Researcher: The target is a DUF4440 domain-containing protein from Bacteroidota: MTKTIFICLYFICILCSCNTTPDPAQIDKWKQEIVNAEHAFAKLVSEEGIHKGFTTFAADDAVLMRNNQFIAGKSAIDTLYNGTNATNLQWAPDFVDVSASGDLGYTYGSFTVTSVDSTGNTIENRGVFHTVWQRQADGTWKYVWD

The starting antibody Fv, numbered sequentially along its heavy (HC) and light (LC) chains, is: VH: EVQLVQSGAEVKKPGASVKVSCKASGYTFFLRAMYWVRQAPGQGLEWIGEILPGDGKANFNEKFKSRATLTVDTSTSTAYLELSSLRSEDTAVYYCARYHPSGYWGQGTLVTVSS VL: DIQMTQSPSSLSASVGDRVTITCKASQNINLLLAWFQQKPGKAPKGLIRSAAILESGVPSRFSGSGSGTDFTLTISSLQPEDFATYYCQQTRKSPWTFGQGTKVEIK

The predicted pose of the binder on its target:
């Protein structure tokens, strides 16, 4: 009985010590993955359009806030952008952070939208984006809020 | 102030390799992609490839894919272009440039390939 | 690959002239077209992004127009510092190809 208790306490102490400290290198790796997902998202929008990009990178339960309304779910986002074509939407993150467990992260930055109006003039609009990213079971990142 | 500072001129023989460095300052290095362009004497600009920050993911112009390697060292904020199996037609000024906004270029690195 | 074709390859002009350079893409690039200026021995300098948006510090005599496949750079009144080579570049799809360049020379 006494030897068994001592072995159990020793094993518990070893496990607690190994699992209590966040790895800074792992945190940096997750930040880099989120930034790379953001760039891949922007690249897909540039190459294939807003519809393809926003549908591909959406989590199943993702939410967009547009015109003071919630567009909830990947299916609703797909319907929202169906038939939307050629828009010069460009962005890159100015900031990234990630949770200690690597399950959620967020980015923010500025975006530009450039288009041609009905009179042939090029119009640029600027704004800020805030995107919440969720790590998926397969290790990829998808947005859950934008 | 964003700066991209490249390594000095190189003279190489055919069949050798060259590695050009590009040290970045004035921004968070992994938040922006880096791309590489070259210009042969008296010629136009030629896009070589880009490298995504962090994971070292690179995309290449197919012309260079078999001979070019793009890497980054995030601890020193430095990007690298290595070009192998050099030929005389690889004589050019090699530039690094930052993605978004794309107005930031290195000063260029002359690579001369001669026997 | 998306081919970018500039016209003309070179031109001669005088100070005060209106200069027009065209760039044609082999496929639709939307508005994802940039213009660069390069002087001998120097790195290229960004002039215009998104087909028509002037980069910071670029004089208003420079303008860009076009969308889809046909693009134009215009210098409304050429200045001595504008004698240079001009390049277009598409950034819609890798590889991000350049036009072959247009050299603007003193007449």
């Amino acid at each position: 009985m006494t030897k068994t208790i001592f072995i159990c306490l020793y094993f518990i102490c070893i496990l607690c010590s190994c699992n209590t400290t966040p790895d800074p290198a792992q945190i940096d790796k997750w930040k880099q993955e989120i930034v790379n997902a953001e760039h891949a998202f922007a690249k897909l929008v540039s190459e294939e359009g807003i519809h393809k990009g926003f549908t591909t990178f959406a989590a199943d339960d993702a939410v967009l806030m547009r015109n003071n309304q919630f567009i909830a779910g990947k299916s609703a986002i797909d319907t929202l952008y169906n038939g939307t074509n050629a828009t010069n939407l460009q962005w890159a993150p100015d900031f990234v952070d990630v949770s200690a467990s690597g399950d959620l992260g967020y980015t923010y930055g500025s975006f530009t939208v450039t288009s041609v109006d009905s009179t042939g003039n090029t119009i640029e609009n600027r704004g800020v984006f805030h995107t919440v990213w969720q790590r998926q079971a397969d290790g990829t990142w998808k947005y859950v809020w934008d | 102030e964003v700066q991209l500072v490249q390594s000095g001129a190189e003279v190489k023989k055919p069949g050798a390799s060259v590695k050009v460095s590009c040290k970045a300052s004035g921004y968070t290095f992994f938040l922006r992609a880096m791309y590489w362009v070259r210009q042969a004497p008296g010629q136009g600009l030629e896009w070589i490839g880009e490298i995504l920050p962090g994971d070292g993911k690179a995309n290449f112009n197919e012309k260079f894919k078999s001979r070019a390697t793009l890497t980054v060292d995030t601890s020193t904020s430095t990007a690298y272009l290595e070009l192998s199996s050099l030929r005389s037609e690889d004589t050019a000024v090699y530039y690094c440039a930052r993605y978004h906004p794309s107005g930031y270029w290195g000063q260029g690195t002359l690579v001369t390939v001669s026997s | 690959d998306i081919q970018m074709t500039q016209s003309p390859s070179s031109l001669s002009a005088s100070v005060g002239d209106r200069v027009t350079i065209t760039c044609k893409a082999s496929q639709n690039i939307n508005l994802l077209l940039a213009w660069f200026q390069q002087k001998p021995g120097k790195a290229p300098k960004g002039l215009i992004r998104s087909a028509a948006i002037l980069e910071s510090g670029v004089p208003s005599r420079f303008s860009g127009s076009g969308s889809g496949t046909d693009f134009t750079l215009t210098i409304s009144s050429l200045q001595p510092e504008d004698f240079a080579t001009y390049y277009c570049q598409q950034t819609r799809k890798s590889p991000w190809t350049f036009g072959q360049g247009t050299k603007v020379e003193i007449k």

Modeller: All structures and binding outcomes here are computed, and none has been checked by experiment.

Researcher: What does LC I53Y do in CDR-L2?

Modeller: This candidate is predicted to bind far more weakly. LC I53 rests against target E124, whereas tyrosine leaves the complex without a reliable pose. The ring may be too bulky here.

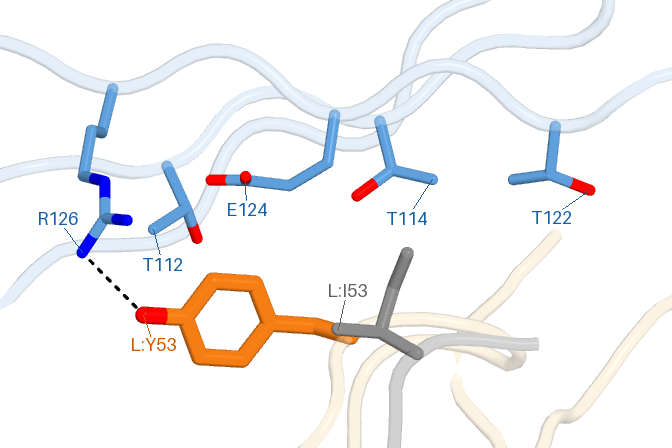
LC I53Y near target T114, T122 and E124, with the old side chain gray, the new one orange and target residues blue. These views use one predicted model apiece and draw its polar contacts as dashes; the description keeps to bonds found in a majority of the models.

Researcher: And LC R49N, in the framework?

Modeller: Predicted binding is greatly reduced. The arginine forms a salt bridge with target E124, despite the like charge of target R126 nearby. The variant cannot be placed confidently, but a short, neutral asparagine would presumably forfeit that bridge.

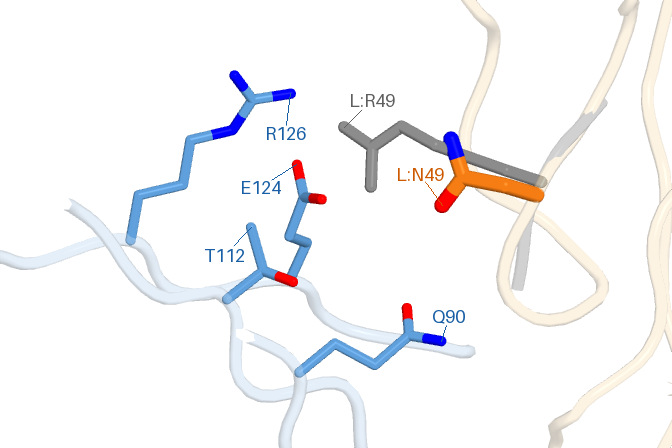
LC R49N with target Q90, E124 and R126.

Researcher: How about LC I53L?

Modeller: It comes out behind in the prediction. Leucine keeps the contact with target E124 and adds target T122, so the contacts don't explain the loss.

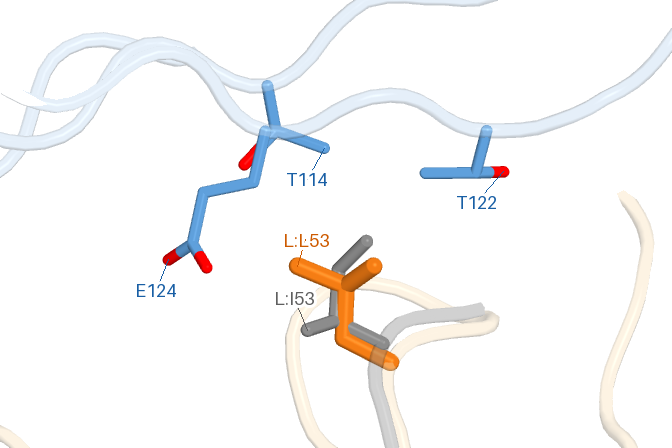
LC I53L beside target T114, T122 and E124.

Researcher: What happens with HC G54Y in CDR-H2?

Modeller: The predicted effect is strongly negative. Glycine only grazes target Q32 and N36, and no convincing pose emerges with tyrosine. The ring may lack room, or the loop may need glycine's backbone freedom.

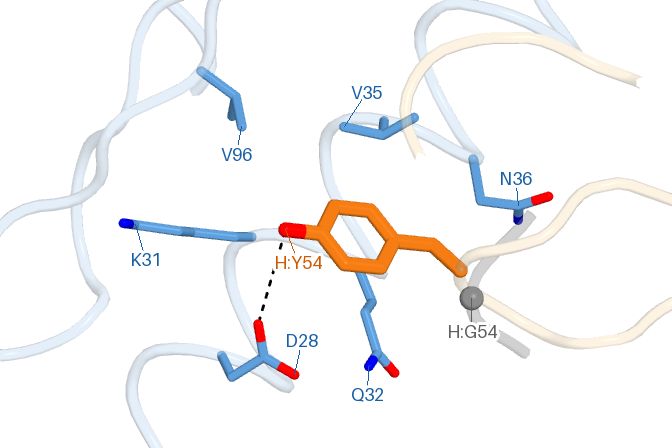
HC G54Y near target Q32, V35 and N36.

Researcher: And HC R32Y in CDR-H1?

Modeller: That is expected to be a much weaker binder. Arginine lies against target A92, hydrogen-bonds to the backbone of target P93 and forms a salt bridge with target D94. Tyrosine's placement is uncertain, but it has no positive charge to offer the aspartate.

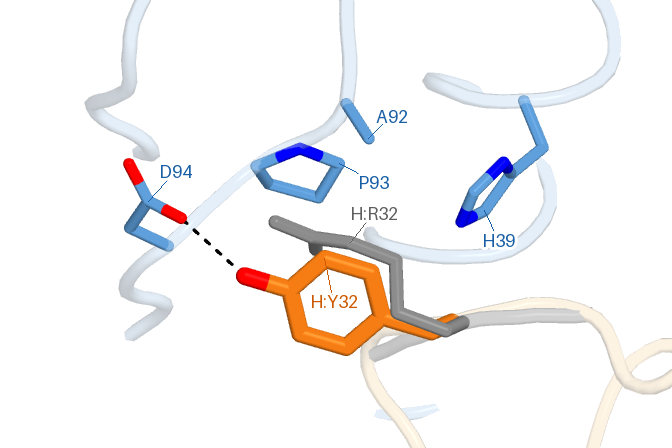
HC R32Y with target A92, P93 and D94.

Researcher: What about LC S94Y in CDR-L3?

Modeller: Predicted binding is reduced. Serine's hydrogen bond to target K43 gives way to simple packing. HC E50 also loses its salbridge partner, that same lysine, and LC L31 loses contact with target V116. The ring probably disturbs a polar arrangement shared by both antibody chains.

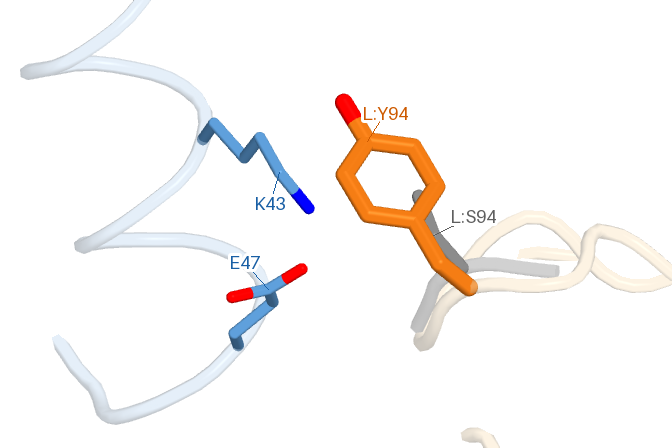
LC S94Y beside target K43 and E47.

Researcher: How does HC G54E fare?

Modeller: It comes out far behind in the prediction. Glycine's faint contact with target Q32 and N36 is replaced by no dependable pose. Since glutamate and tyrosine both fare badly, limited space or loop geometry seems a likelier cause than charge.

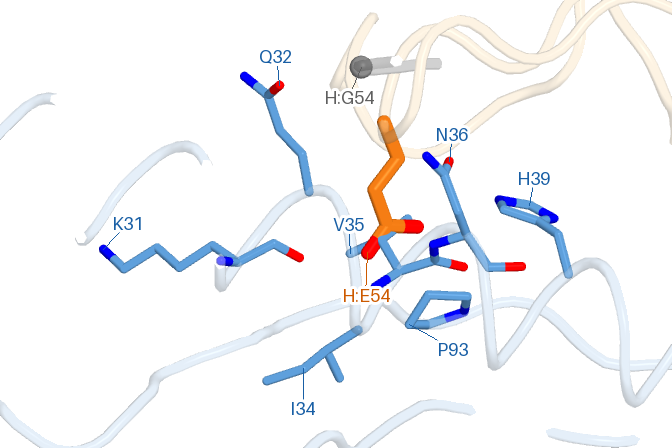
HC G54E, laid onto the earlier design's pose, near target Q32, V35 and N36.

Researcher: What does LC L32Y do in CDR-L1?

Modeller: It is predicted to bind more tightly and becomes the baseline. Leucine touches target N88 and Q90. Tyrosine keeps target N88, reaches target S46 and hydrogen-bonds to the backbone of target L89, so a ring with a polar tip appears to suit this spot. Nearby, LC S50 gains a hydrogen bond to target T114, LC I53 settles against that threonine, and the LC R92 backbone bonds to target S46, although LC L31 loses its packing against target N88.

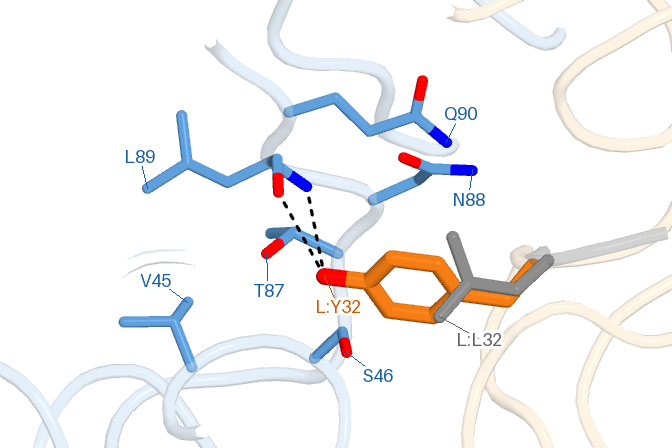
LC L32Y among target S46, N88, L89 and Q90.

Researcher: And LC Y32G from there?

Modeller: The predicted effect is negative, so tyrosine stays. Glycine merely brushes target N88, giving up the contact with target S46 and the bond to target L89. LC L31 regains target N88, but LC S50 loses its bond to target T114. This suggests the tyrosine also supports its neighbours.

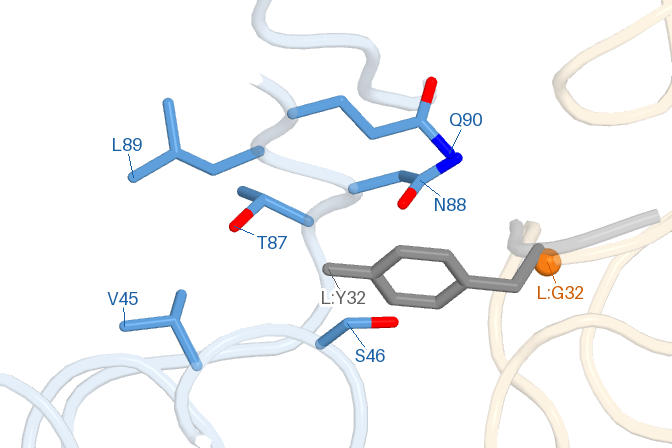
LC Y32G with target S46, N88 and L89.

Researcher: What about HC P101V + LC S50Y, in CDR-H3 and CDR-L2?

Modeller: This pair is expected to be a far weaker binder. In the baseline, HC P101 hardly meets target Q90, while LC S50 fits against target N88 and T114 and hydrogen-bonds to both. The candidate has no trustworthy pose. Crowding at the serine's site or losing proline's rigidity could be responsible, and the two cannot be separated.

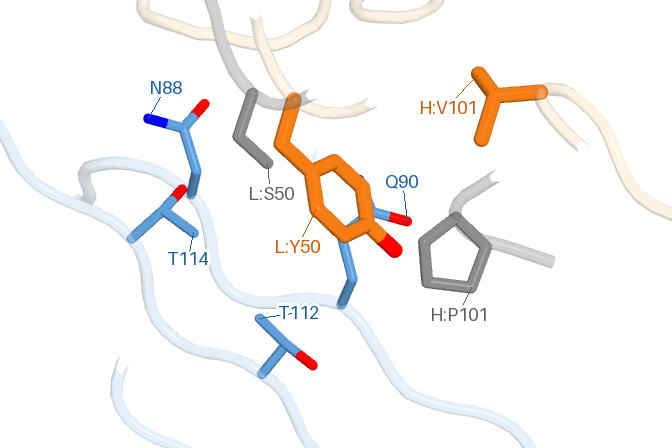
HC P101V + LC S50Y near target N88, Q90, T112 and T114.

Researcher: How does LC R92K in CDR-L3 compare?

Modeller: Predicted binding is essentially unchanged, and the baseline keeps arginine. Either residue hydrogen-bonds through its own backbone to target S46 and also bonds to the backbone of target E47. Both long, basic side chains seem able to fill the role.

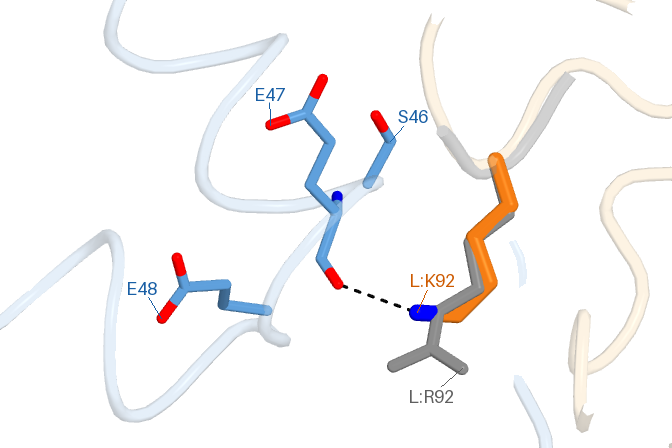
LC R92K beside target S46, E47 and E48.

Researcher: And HC L31S + LC S94H, in CDR-H1 and CDR-L3?

Modeller: Predicted binding is sharply reduced. HC L31 nestles against target V35, P93, D94 and V96, with its backbone bonded to target H39, and LC S94 bonds to target K43. The variant's pose is unresolved. Serine may leave that largely nonpolar patch uncovered, or histidine may suit the lysine poorly, but neither edit is isolated.

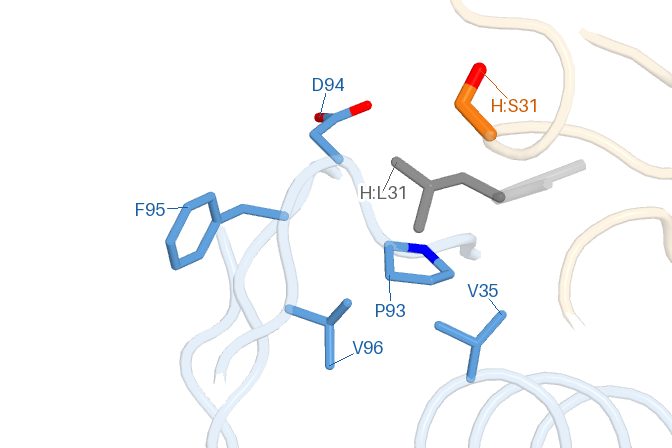
HC L31S, laid onto the earlier design's pose, with target V35, P93, D94 and V96.

Researcher: What comes of HC D55T + LC S50L, in CDR-H2 and CDR-L2?

Modeller: The candidate is predicted to bind more weakly. Threonine preserves aspartate's hydrogen bond and packing with target N36. Leucine touches target N88, Q90, T112 and T114 but loses both of serine's hydrogen bonds. LC R49 trades its salt bridge with target E124 for a hydrogen bond to target Q90, while HC F30 picks up target Q32 and LC L31 picks up target N88. The extra packing apparently fails to repay the lost polar contacts, though either edit could contribute.

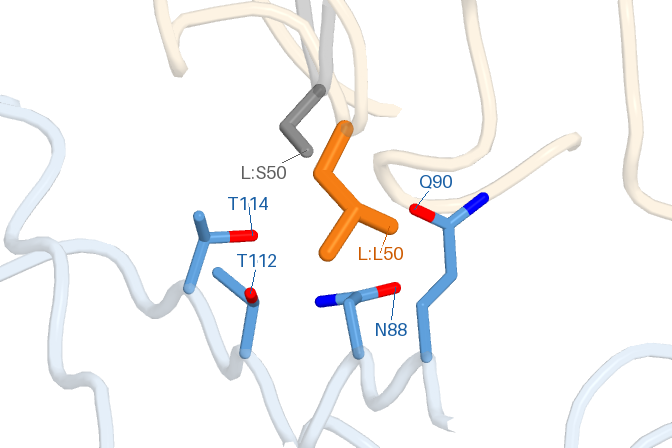
LC S50L against target N88, Q90, T112 and T114.

Researcher: How about HC R32L?

Modeller: Its predicted effect is strongly negative, and no reliable pose results. Leucine's side chain can reproduce neither the hydrogen bond to target P93 nor the salt bridge with target D94, which plausibly explains the drop.

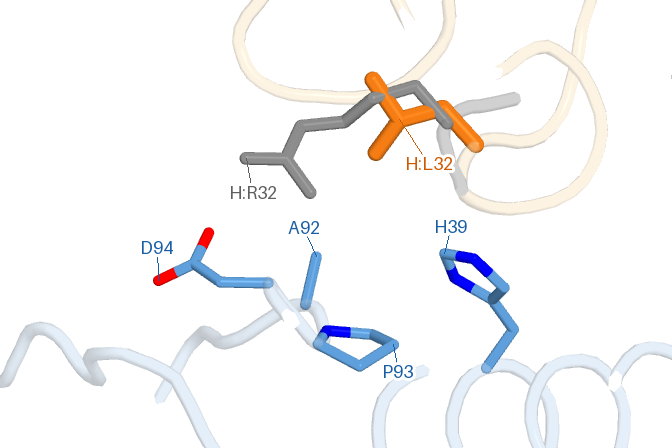
HC R32L near target A92, P93 and D94.

Researcher: And HC R32S + HC D55T?

Modeller: They come out far behind in the prediction. Without a credible pose, I can't follow what becomes of arginine's contacts with target A92, P93 and D94, or aspartate's with target N36. Losing arginine is the likely cause, given its two single replacements, but HC D55T is never seen alone.

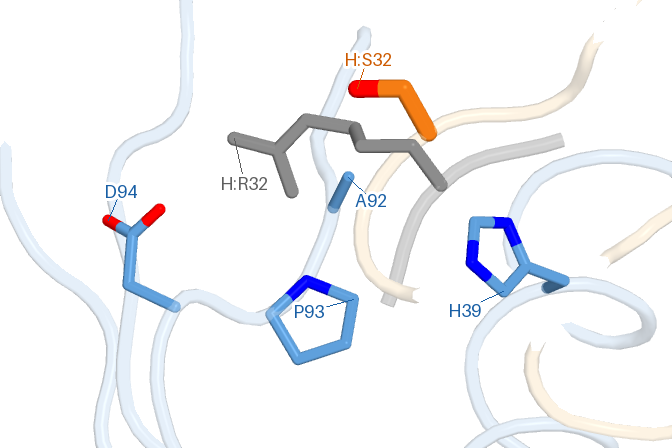
HC R32S, laid onto the earlier design's pose, beside target A92, P93 and D94.

Researcher: What does HC F30Y + HC H100Y do, in CDR-H1 and CDR-H3?

Modeller: Predicted binding is improved, and both edits join the baseline. HC Y30 covers target V35 and V96, just as phenylalanine does. HC H100 has no consistent target contact in the preceding baseline, whereas HC Y100 lies along target Q90, W91 and A92 and hydrogen-bonds to the backbone of target S110. Those added contacts on the strands could help, but the gain belongs to the pair.

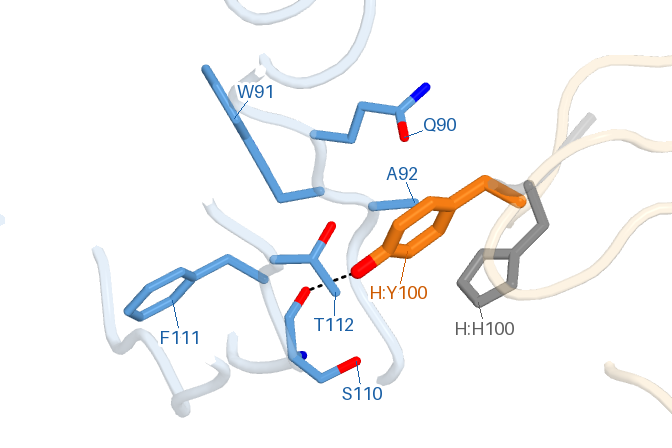
HC H100Y with target Q90, W91, A92 and S110.

Researcher: Which design is best overall?

Modeller: The one carrying LC L32Y + HC F30Y + HC H100Y. It is expected to be a much stronger binder than the start, with moderate confidence in its modelled interface. Its sequence is: VH: EVQLVQSGAEVKKPGASVKVSCKASGYTFYLRAMYWVRQAPGQGLEWIGEILPGDGKANFNEKFKSRATLTVDTSTSTAYLELSSLRSEDTAVYYCARYYPSGYWGQGTLVTVSS VL: DIQMTQSPSSLSASVGDRVTITCKASQNINLYLAWFQQKPGKAPKGLIRSAAILESGVPSRFSGSGSGTDFTLTISSLQPEDFATYYCQQTRKSPWTFGQGTKVEIK

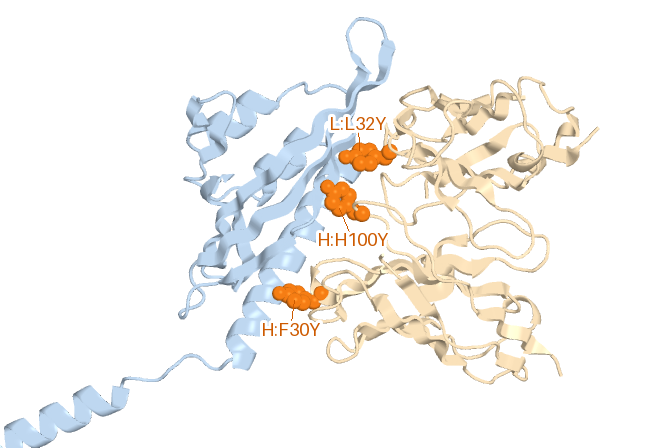
The whole final complex, with the target pale blue, the binder pale orange and side chains that differ from the start as orange spheres.

Researcher: What does this target want from a binder?

Modeller: The predictions favor three charge pairs: HC R32 with target D94, LC R49 with target E124, and HC E50 with target K43. They favor tyrosine at LC 32 and, alongside HC Y30, at HC 100. At LC 32 and HC 100, it both packs against the target's strands and hydrogen-bonds to their backbone. HC Y30 and HC L31 supply nonpolar cover around target V35, while small hydroxyl side chains serve target N88 and T114 from LC S50, and target K43 from LC S94. LC 92 accepts arginine or lysine.

The predictions also favor keeping HC G54 and LC I53, where even leucine falls behind. They argue against removing the arginine at HC 32 or LC 49, and against enlarging either serine, although the evidence at LC 50 comes only from paired edits. Tyrosine is no general remedy, since it fares badly where it replaces a salt bridge, a small hydrogen-bonding residue or that loop glycine.